# Fitting a nanobody to a WYL domain-containing protein

A tyrosine stands among leucines and valines on the β-strands of this target, a WYL domain-containing protein from Paenibacillaceae. The binder is a 116-residue nanobody. All structures here are predicted, and every effect on binding is computed from them rather than measured.

Target sequence: MQKYIGKDVQLIYVDRKGNVSIRNVRVLVTGDQRFLAYCYEAKAVRTFNRSGVVDIELVSSKPLHGSALSSYSNSV

Starting binder: QVQLVESGGGLVRTGGSLRLSCAASGSINSSYLTKWYRQAPGLQREWIATIHPPDVKLYASSVEGRFTGSRENEETVYLYLNNLEPEDTAVYYCEVLNYLTMASYWGQGTQVTVSS

A model of the two together, with the target as the first chain:
């Protein structure tokens, strides 16, 4: 997991209810049992259980949502 | 462009407590995580805690249950250090990370020393 910090990845993820989903996330912080990631679908930082990760792959092609980064605003 | 100042470090006895502060000058909003690290002499810097509003908190197992982070406001985050042991002796750093751009800013650190 640590090698994915700062990277966009696609997860196959099983939640605590047993539901399987595909999640597009940016990995931010890795702990022993959980990690934080920005979830592109939710547009929010969420906590994930490491045990719920069935598969993880780097997003090697340009993301469909790459334009979202162009809408940032910073004060000078 | 965020400047950070850590404070609250000092010398305490084993079993003691401290409250560290991470104070920002600049715009900190919901696009930023606040992360705490420590570096003991001769060791690599170790992540220990992350705080993000409203309720996201994540801890390294080495400190979970003893350290508690909280956000006071958009400019200040605290880290409460309880039941301190000599192995907690380190320089403690805060980082704020914009998780949309991956830009990060660091403070200069605050020394925590735990005597037996």
């Amino acid at each position: 997991m640590q090698k994915y910090i700062g990277k966009d990845v696609q997860l196959i993820y099983v939640d605590r209810k047993g539901n399987v989903s595909i999640r597009n996330v940016r990995v931010l912080v890795t702990g022993d049992q959980r990690f934080l990631a920005y979830c592109y679908e939710a547009k929010a930082v969420r906590t994930f259980n490491r045990s719920g990760v069935v598969d993880i792959e780097l997003v090697s092609s340009k993301p469909l949502h790459g334009s979202a980064l162009s809408s940032y605003s910073n004060s000078v | 462009q965020v400047q950070l100042v850590e404070s609250g470090g000092g010398l305490v006895r084993t079993g003691g407590s401290l409250r560290l502060s991470c104070a920002a000058s600049g715009s900190i909003n919901s696009s930023y995580l606040t992360k705490w690290y420590r570096q003991a002499p001769g060791l690599q810097r170790e992540w220990i805690a992350t705080i993000h509003p409203p309720d996201v908190k994540l801890y390294a197992s080495s400190v979970e249950g003893r350290f508690t982070g909280s956000r006071e406001n958009e400019e200040t985050v605290y880290l409460y250090l309880n039941n301190l042991e000599p192995e907690d002796t380190a320089v403690y750093y805060c980082e704020v990370l914009n998780y949309l751009t991956m830009a990060s800013y660091w403070g200069q650190g605050t020394q925590v020393t735990v005597s037996s």

Numbering runs sequentially along each chain, without an antibody scheme. Every edit is in the binder, and each trial is compared with the parent, the best design so far.

## Trial 1

The starting binder has no reliable pose, so Thr50 in CDR2 and Tyr99 in CDR3 have no known partners. How does p.Thr50Ala + p.Tyr99Leu look for binding?

Result: Very promising. Predicted binding improves greatly, and this variant becomes the parent.

Ala50 rests on target Val29 and Leu99 on target Leu28. Smaller, nonpolar side chains plausibly suit these greasy neighbors, though neither edit can be credited alone.

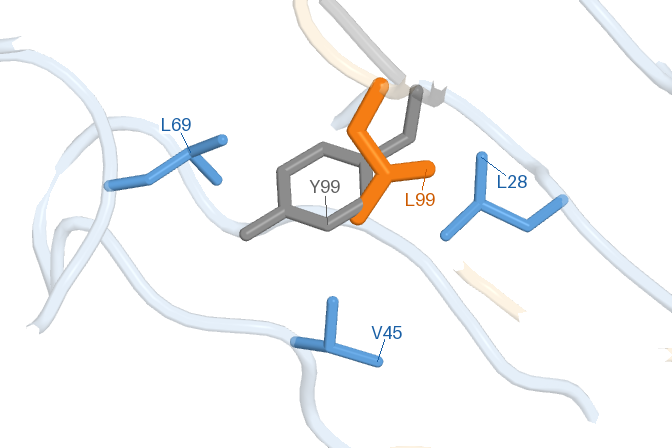
An overlay of p.Tyr99Leu near target Leu28, Val45 and Leu69, with the old side chain gray, the new one orange and target residues blue. Throughout, dashed lines are the polar contacts of just the one model drawn; the discussion ignores those that don't recur across predictions.

## Trial 2

Ser31 in CDR1 grazes target Leu69, and His52 in CDR2 lies against target Val45. Does p.Ser31Asn + p.His52Lys make the association less stable?

Result: Yes, far less stable in the prediction. The parent stays.

The variant has no dependable pose. A charged lysine may sit badly against valine, but the asparagine could also be responsible.

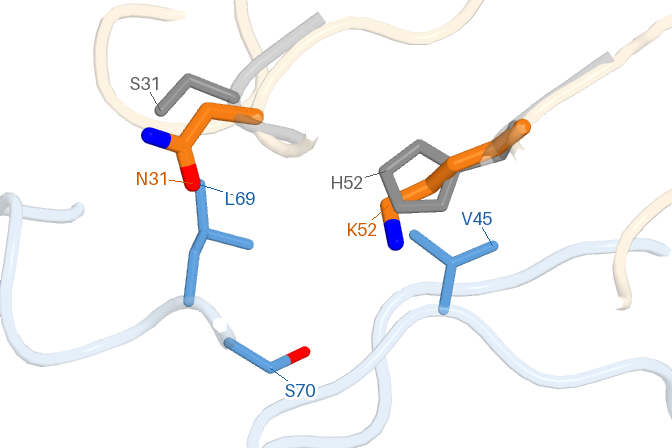
An overlay of p.Ser31Asn + p.His52Lys near target Val45, Leu69 and Ser70.

## Trial 3

Ile28 in CDR1 makes no lasting contact with the target. What would you anticipate for binding with p.Ile28Lys?

Result: A steep predicted decline, so the edit is dropped.

Lys28 finds no partner either. Elsewhere, binder Leu99 reaches target Val45, while binder Glu64 loses its salt bridge to target Arg34. The effect seems indirect, perhaps through the shape of CDR1.

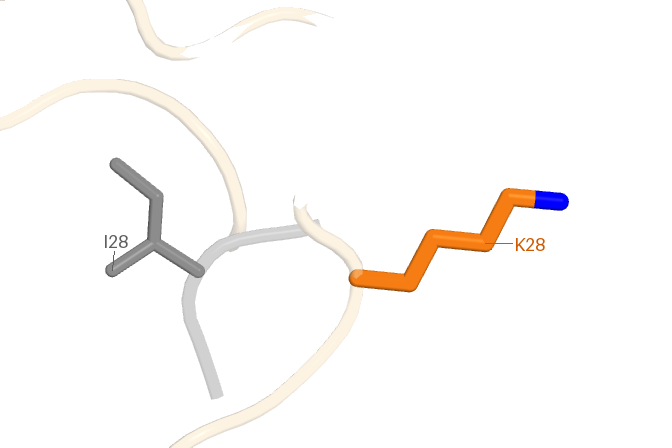
An overlay of p.Ile28Lys, with no target residue close enough to draw.

## Trial 4

Pro53 in CDR2 has no steady partner on the target. What is the net effect of p.Pro53Ala on binding?

Result: A predicted net gain, and the edit is kept.

Ala53 also stays clear, but binder Leu58 picks up contact with target Val29. Removing proline's rigid ring may let CDR2 settle more comfortably.

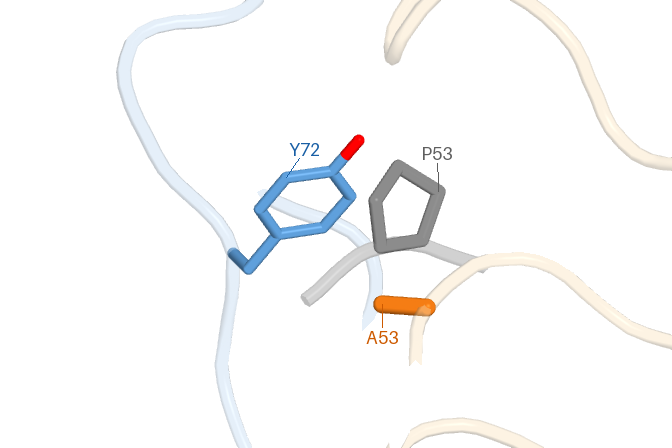
The p.Pro53Ala edit near target Tyr72.

## Trial 5

Leu99 in CDR3 leans on target Leu28. Is p.Leu99Ile likely to make the binder stickier?

Result: Yes, it is predicted to be stickier, and it joins the parent.

Ile99 touches both Leu28 and Tyr38 of the target. Binder residues 99 and 100 now form backbone hydrogen bonds with target Arg26, although Leu100 leaves target Leu69. Isoleucine branches close to the backbone, which may favor a loop shape suited to those bonds.

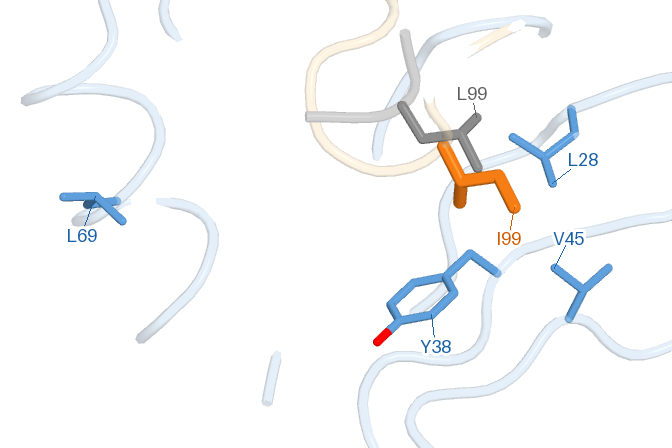
The p.Leu99Ile edit among target Leu28, Tyr38, Val45 and Leu69.

## Trial 6

Ile99 sits against target Leu28 and Tyr38, with a backbone hydrogen bond to Arg26. Does p.Ile99His push affinity up or down?

Result: Down, as modelled. Isoleucine remains.

His99 keeps all of those contacts and adds target Val45. A flat, polar ring probably fits this hydrophobic patch less well, even though it reaches farther.

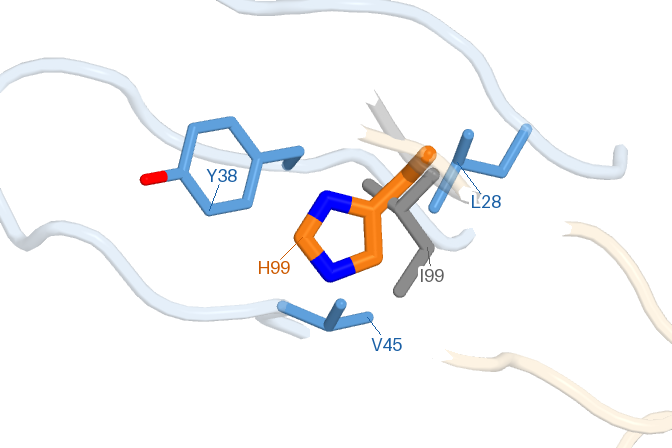
The p.Ile99His edit beside target Leu28, Tyr38 and Val45.

## Trial 7

Leu58 in CDR2 nestles against target Arg34, Phe35 and Leu36. How does p.Leu58Phe look for binding?

Result: Very poor. Predicted binding deteriorates sharply, and the parent stands.

Phe58 retains those partners and also meets target Val29 and Gly31. Binder Leu33 gains target Leu36, but framework Trp47 loses target Gly31. The larger ring may crowd the site and displace its neighbor.

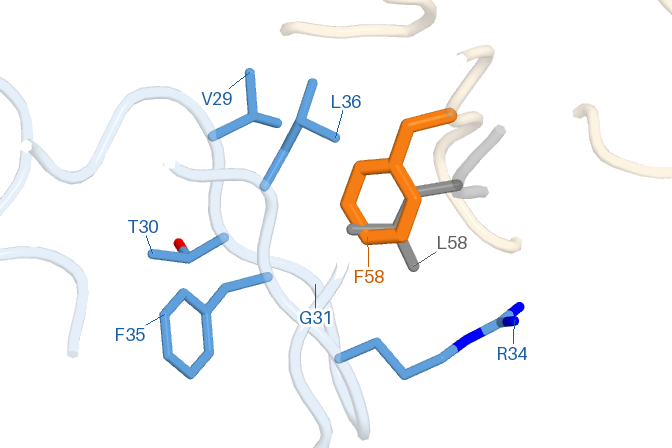
The p.Leu58Phe edit with target Val29, Gly31, Arg34, Phe35 and Leu36.

## Trial 8

His52 touches target Val45, while Asn98 in CDR3 has no steady partner. Does p.His52Trp + p.Asn98His make the association less stable?

Result: No, the modelled association becomes more stable. Both edits are carried forward.

Trp52 spans target Ala44 and Val45, whereas His98 stays off the target. The broad indole ring offers a plausible explanation, but this pair cannot separate the two effects.

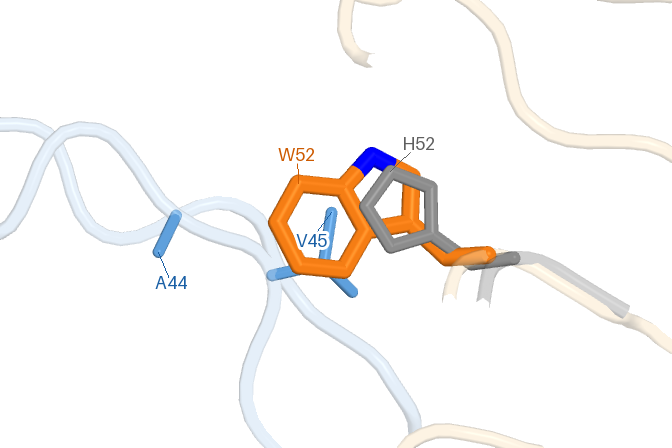
The p.His52Trp edit beside target Ala44 and Val45.

## Trial 9

Leu58 contacts target Arg34, Phe35 and Leu36, and Ile99 contacts target Arg26, Leu28 and Tyr38. What would you anticipate from p.Leu58Ile + p.Ile99Tyr?

Result: A decline in predicted binding. Neither edit is kept.

Both positions retain their partners, with Ile58 adding target Val29 and Tyr99 adding target Val45. Binder Val56 trades target Leu36 for Arg46. Tyr99 echoes the ring of trial 6, though the changed branching at 58 could matter too.

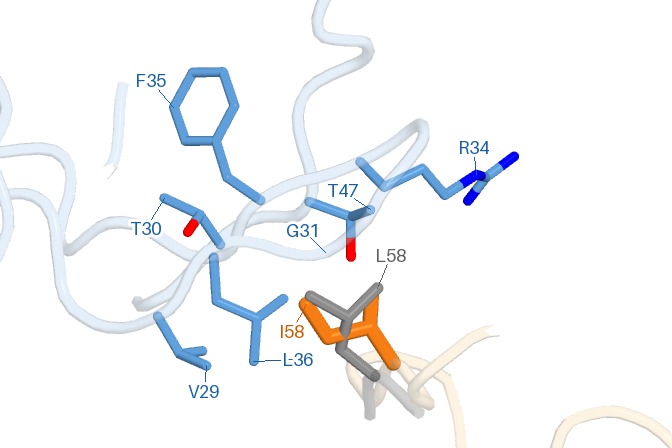
The p.Leu58Ile edit with target Val29, Arg34, Phe35, Leu36 and Thr47.

## Trial 10

Trp52 covers target Ala44 and Val45. What is the net effect of p.Trp52Met on binding?

Result: A computed net loss, so tryptophan stays.

Met52 holds only Val45, which binder Ile99 now touches as well. Methionine is hydrophobic, but its slender chain apparently cannot replace the ring's coverage.

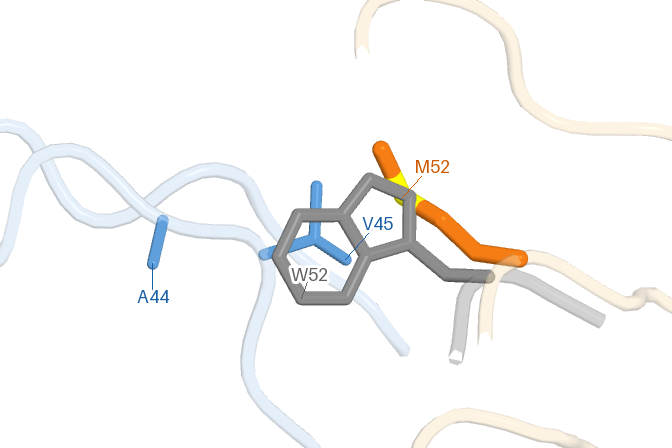
The p.Trp52Met edit beside target Ala44 and Val45.

## Trial 11

Lys35 in CDR1 hydrogen-bonds to the backbone of target Leu28 and rests on Val29, while Trp52 covers target Ala44 and Val45. Is p.Lys35Asp + p.Trp52Arg likely to make the binder stickier?

Result: No, it is predicted to be much less sticky. The parent is unchanged.

No trustworthy pose emerges. Aspartate is short and cannot donate lysine's hydrogen bond, and arginine brings charge to a nonpolar patch. Either could account for the loss.

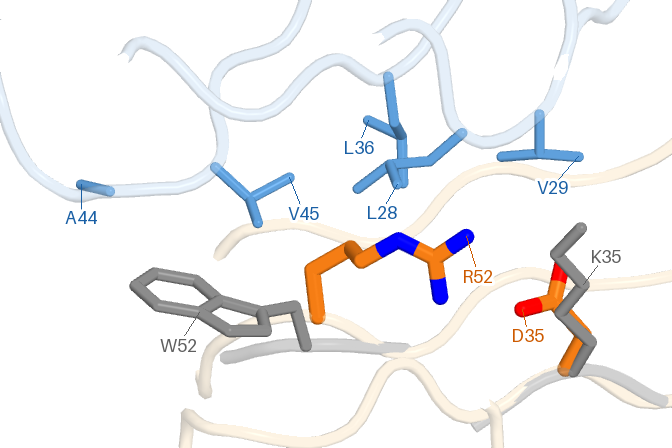
An overlay of p.Lys35Asp + p.Trp52Arg near target Leu28, Val29, Ala44 and Val45.

## Trial 12

Leu58 lies on target Arg34, Phe35 and Leu36, and Ile99 engages target Arg26, Leu28 and Tyr38. Does p.Leu58Ser + p.Ile99Val push affinity up or down?

Result: Far down in the prediction. Both edits are discarded.

The binder can no longer be placed with confidence. Both side chains shrink, probably removing hydrophobic packing, and serine is the more drastic change.

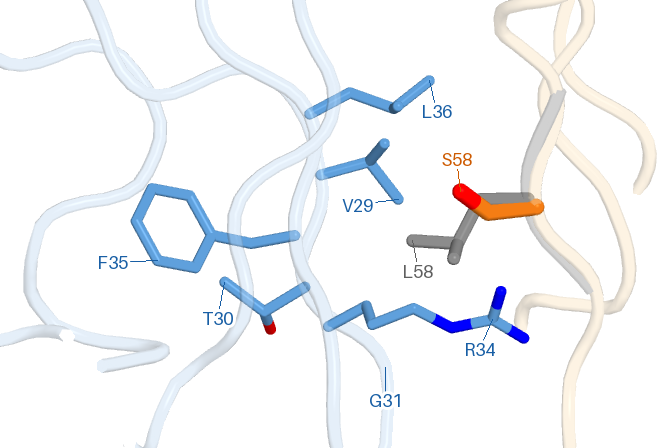
An overlay of p.Leu58Ser near target Val29, Arg34, Phe35 and Leu36.

## Trial 13

Trp52 lies across target Ala44 and Val45, and Ala103 in CDR3 makes no steady contact. How does p.Trp52Glu + p.Ala103Glu look for binding?

Result: Poor. Modelled binding deteriorates, and the parent holds.

Glu52 reaches only Val45, which binder Ile99 also picks up, and Glu103 finds no partner. The missing Ala44 contact resembles trial 10, although the added charges may contribute.

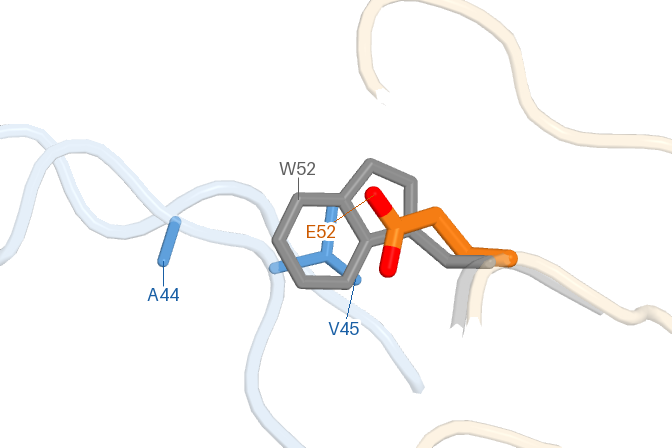
The p.Trp52Glu edit beside target Ala44 and Val45.

## Trial 14

Trp52 meets target Ala44 and Val45, and Leu58 meets target Arg34, Phe35 and Leu36. Does p.Trp52Met + p.Leu58Met make the association less stable?

Result: Yes, it is computed to be much less stable. The pair is set aside.

Met52 again misses Ala44, while Met58 extends to target Val29 and Thr30. Binder Ile99 gains target Val45, and binder Met102 gains target Leu28. Met52 alone costs less in trial 10, suggesting that a flexible chain at 58 does further harm despite its extra contacts.

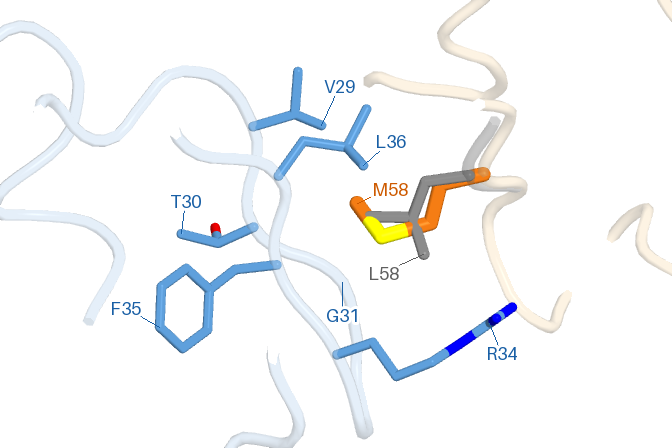
The p.Leu58Met edit with target Val29, Thr30, Arg34, Phe35 and Leu36.

## Trial 15

The ring of Trp52 rests on target Ala44 and Val45. If you tried p.Trp52Val, what would you anticipate?

Result: A decline in computed binding, leaving the parent in place.

Val52 touches only Val45, and binder Ile99 again gains that residue. As with methionine, hydrophobicity without breadth seems insufficient.

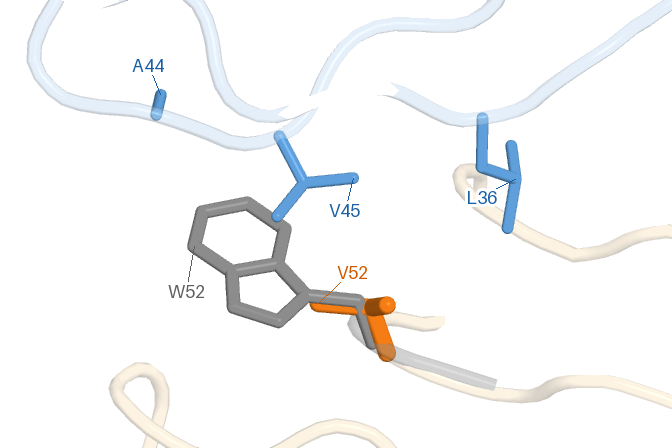
The p.Trp52Val edit near target Leu36, Ala44 and Val45.

## Trial 16

Leu58 presses on target Arg34, Phe35 and Leu36, while Leu97 in CDR3 just brushes target Leu28. What is the net effect of p.Leu58Ser + p.Leu97Asn?

Result: A large predicted loss of binding. Neither edit is adopted.

The pose becomes uncertain, as in trial 12. Ser58 is the shared suspect, but it is never tested alone, and polar Asn97 may also hurt.

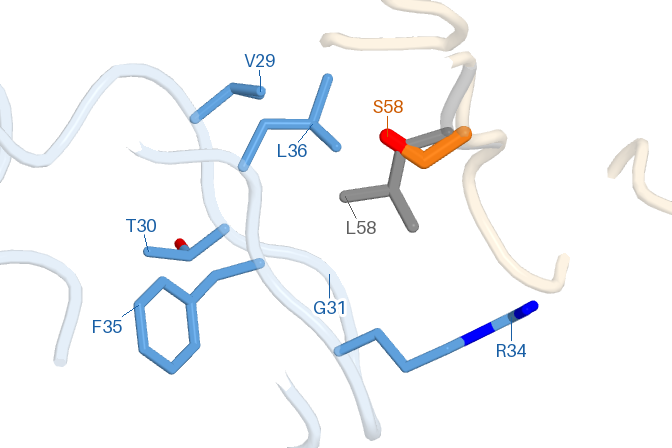
An overlay of p.Leu58Ser beside target Val29, Arg34, Phe35 and Leu36.

## Trial 17

Lys57 in CDR2 makes only glancing contact with target Leu36. Is p.Lys57Tyr likely to make the binder stickier?

Result: No, it is expected to be less sticky. Lysine stays.

Tyr57 merely skims target Thr47, and binder Val56 loses target Val45. The ring seems to gain little while unsettling its neighbor.

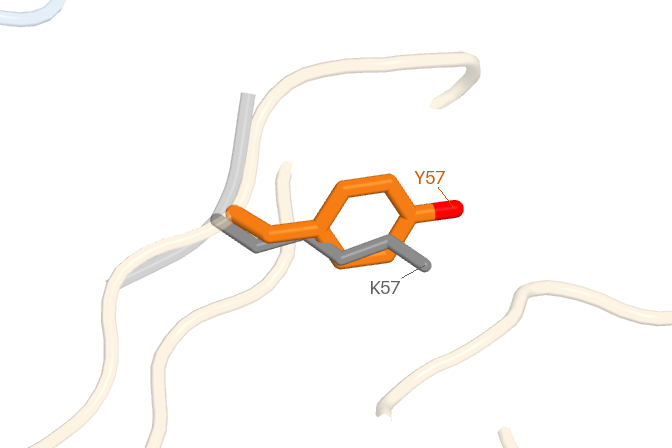
The p.Lys57Tyr edit, with no target residue close enough to draw.

## The best design

The best design comes from trial 8 and differs from the start by p.Thr50Ala + p.His52Trp + p.Pro53Ala + p.Asn98His + p.Tyr99Ile. It has a confidently modelled interface and is predicted to bind far better.

Final binder: QVQLVESGGGLVRTGGSLRLSCAASGSINSSYLTKWYRQAPGLQREWIAAIWAPDVKLYASSVEGRFTGSRENEETVYLYLNNLEPEDTAVYYCEVLHILTMASYWGQGTQVTVSS

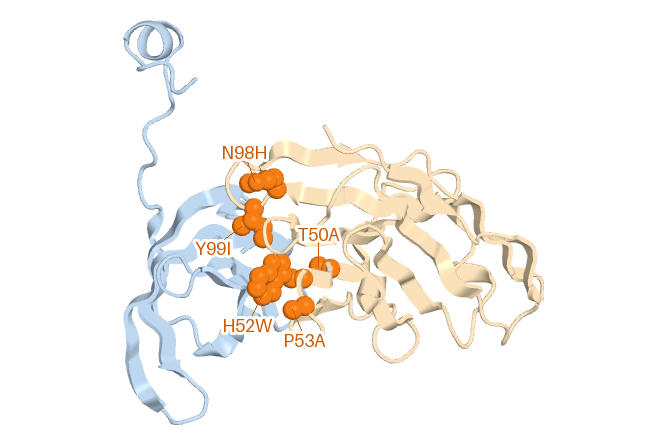
The whole final complex, with the target pale blue, the binder pale orange and side chains that differ from the start as orange spheres.

## What this target wants

The predictions favor nonpolar side chains shaped to the target's strands. Binder position 52 prefers tryptophan's broad ring over target Ala44 and Val45. Position 58 prefers leucine against target Arg34, Phe35 and Leu36. Position 99 prefers isoleucine on target Leu28 and Tyr38, with the backbone at 99 and 100 hydrogen-bonded to target Arg26. Nearby, alanine is favored over proline at 53.

Binder Leu33, Trp47, Val56, Leu100 and Met102 complete the modelled packing. Polar links join binder Lys35 to the target's Leu28 backbone, binder Ser61 to target Asp32, and binder Glu64 to target Arg34, though none is tested in isolation.

The predictions argue against smaller side chains at 52, phenylalanine or methionine at 58, and histidine at 99. Charge at 52, aspartate at 35, serine at 58 and tyrosine at 99 also look unfavorable, but only on evidence from paired edits. Ile28 and Lys57 of the binder are better left alone despite having little or no target contact. On this surface, touching more residues does not by itself improve predicted binding.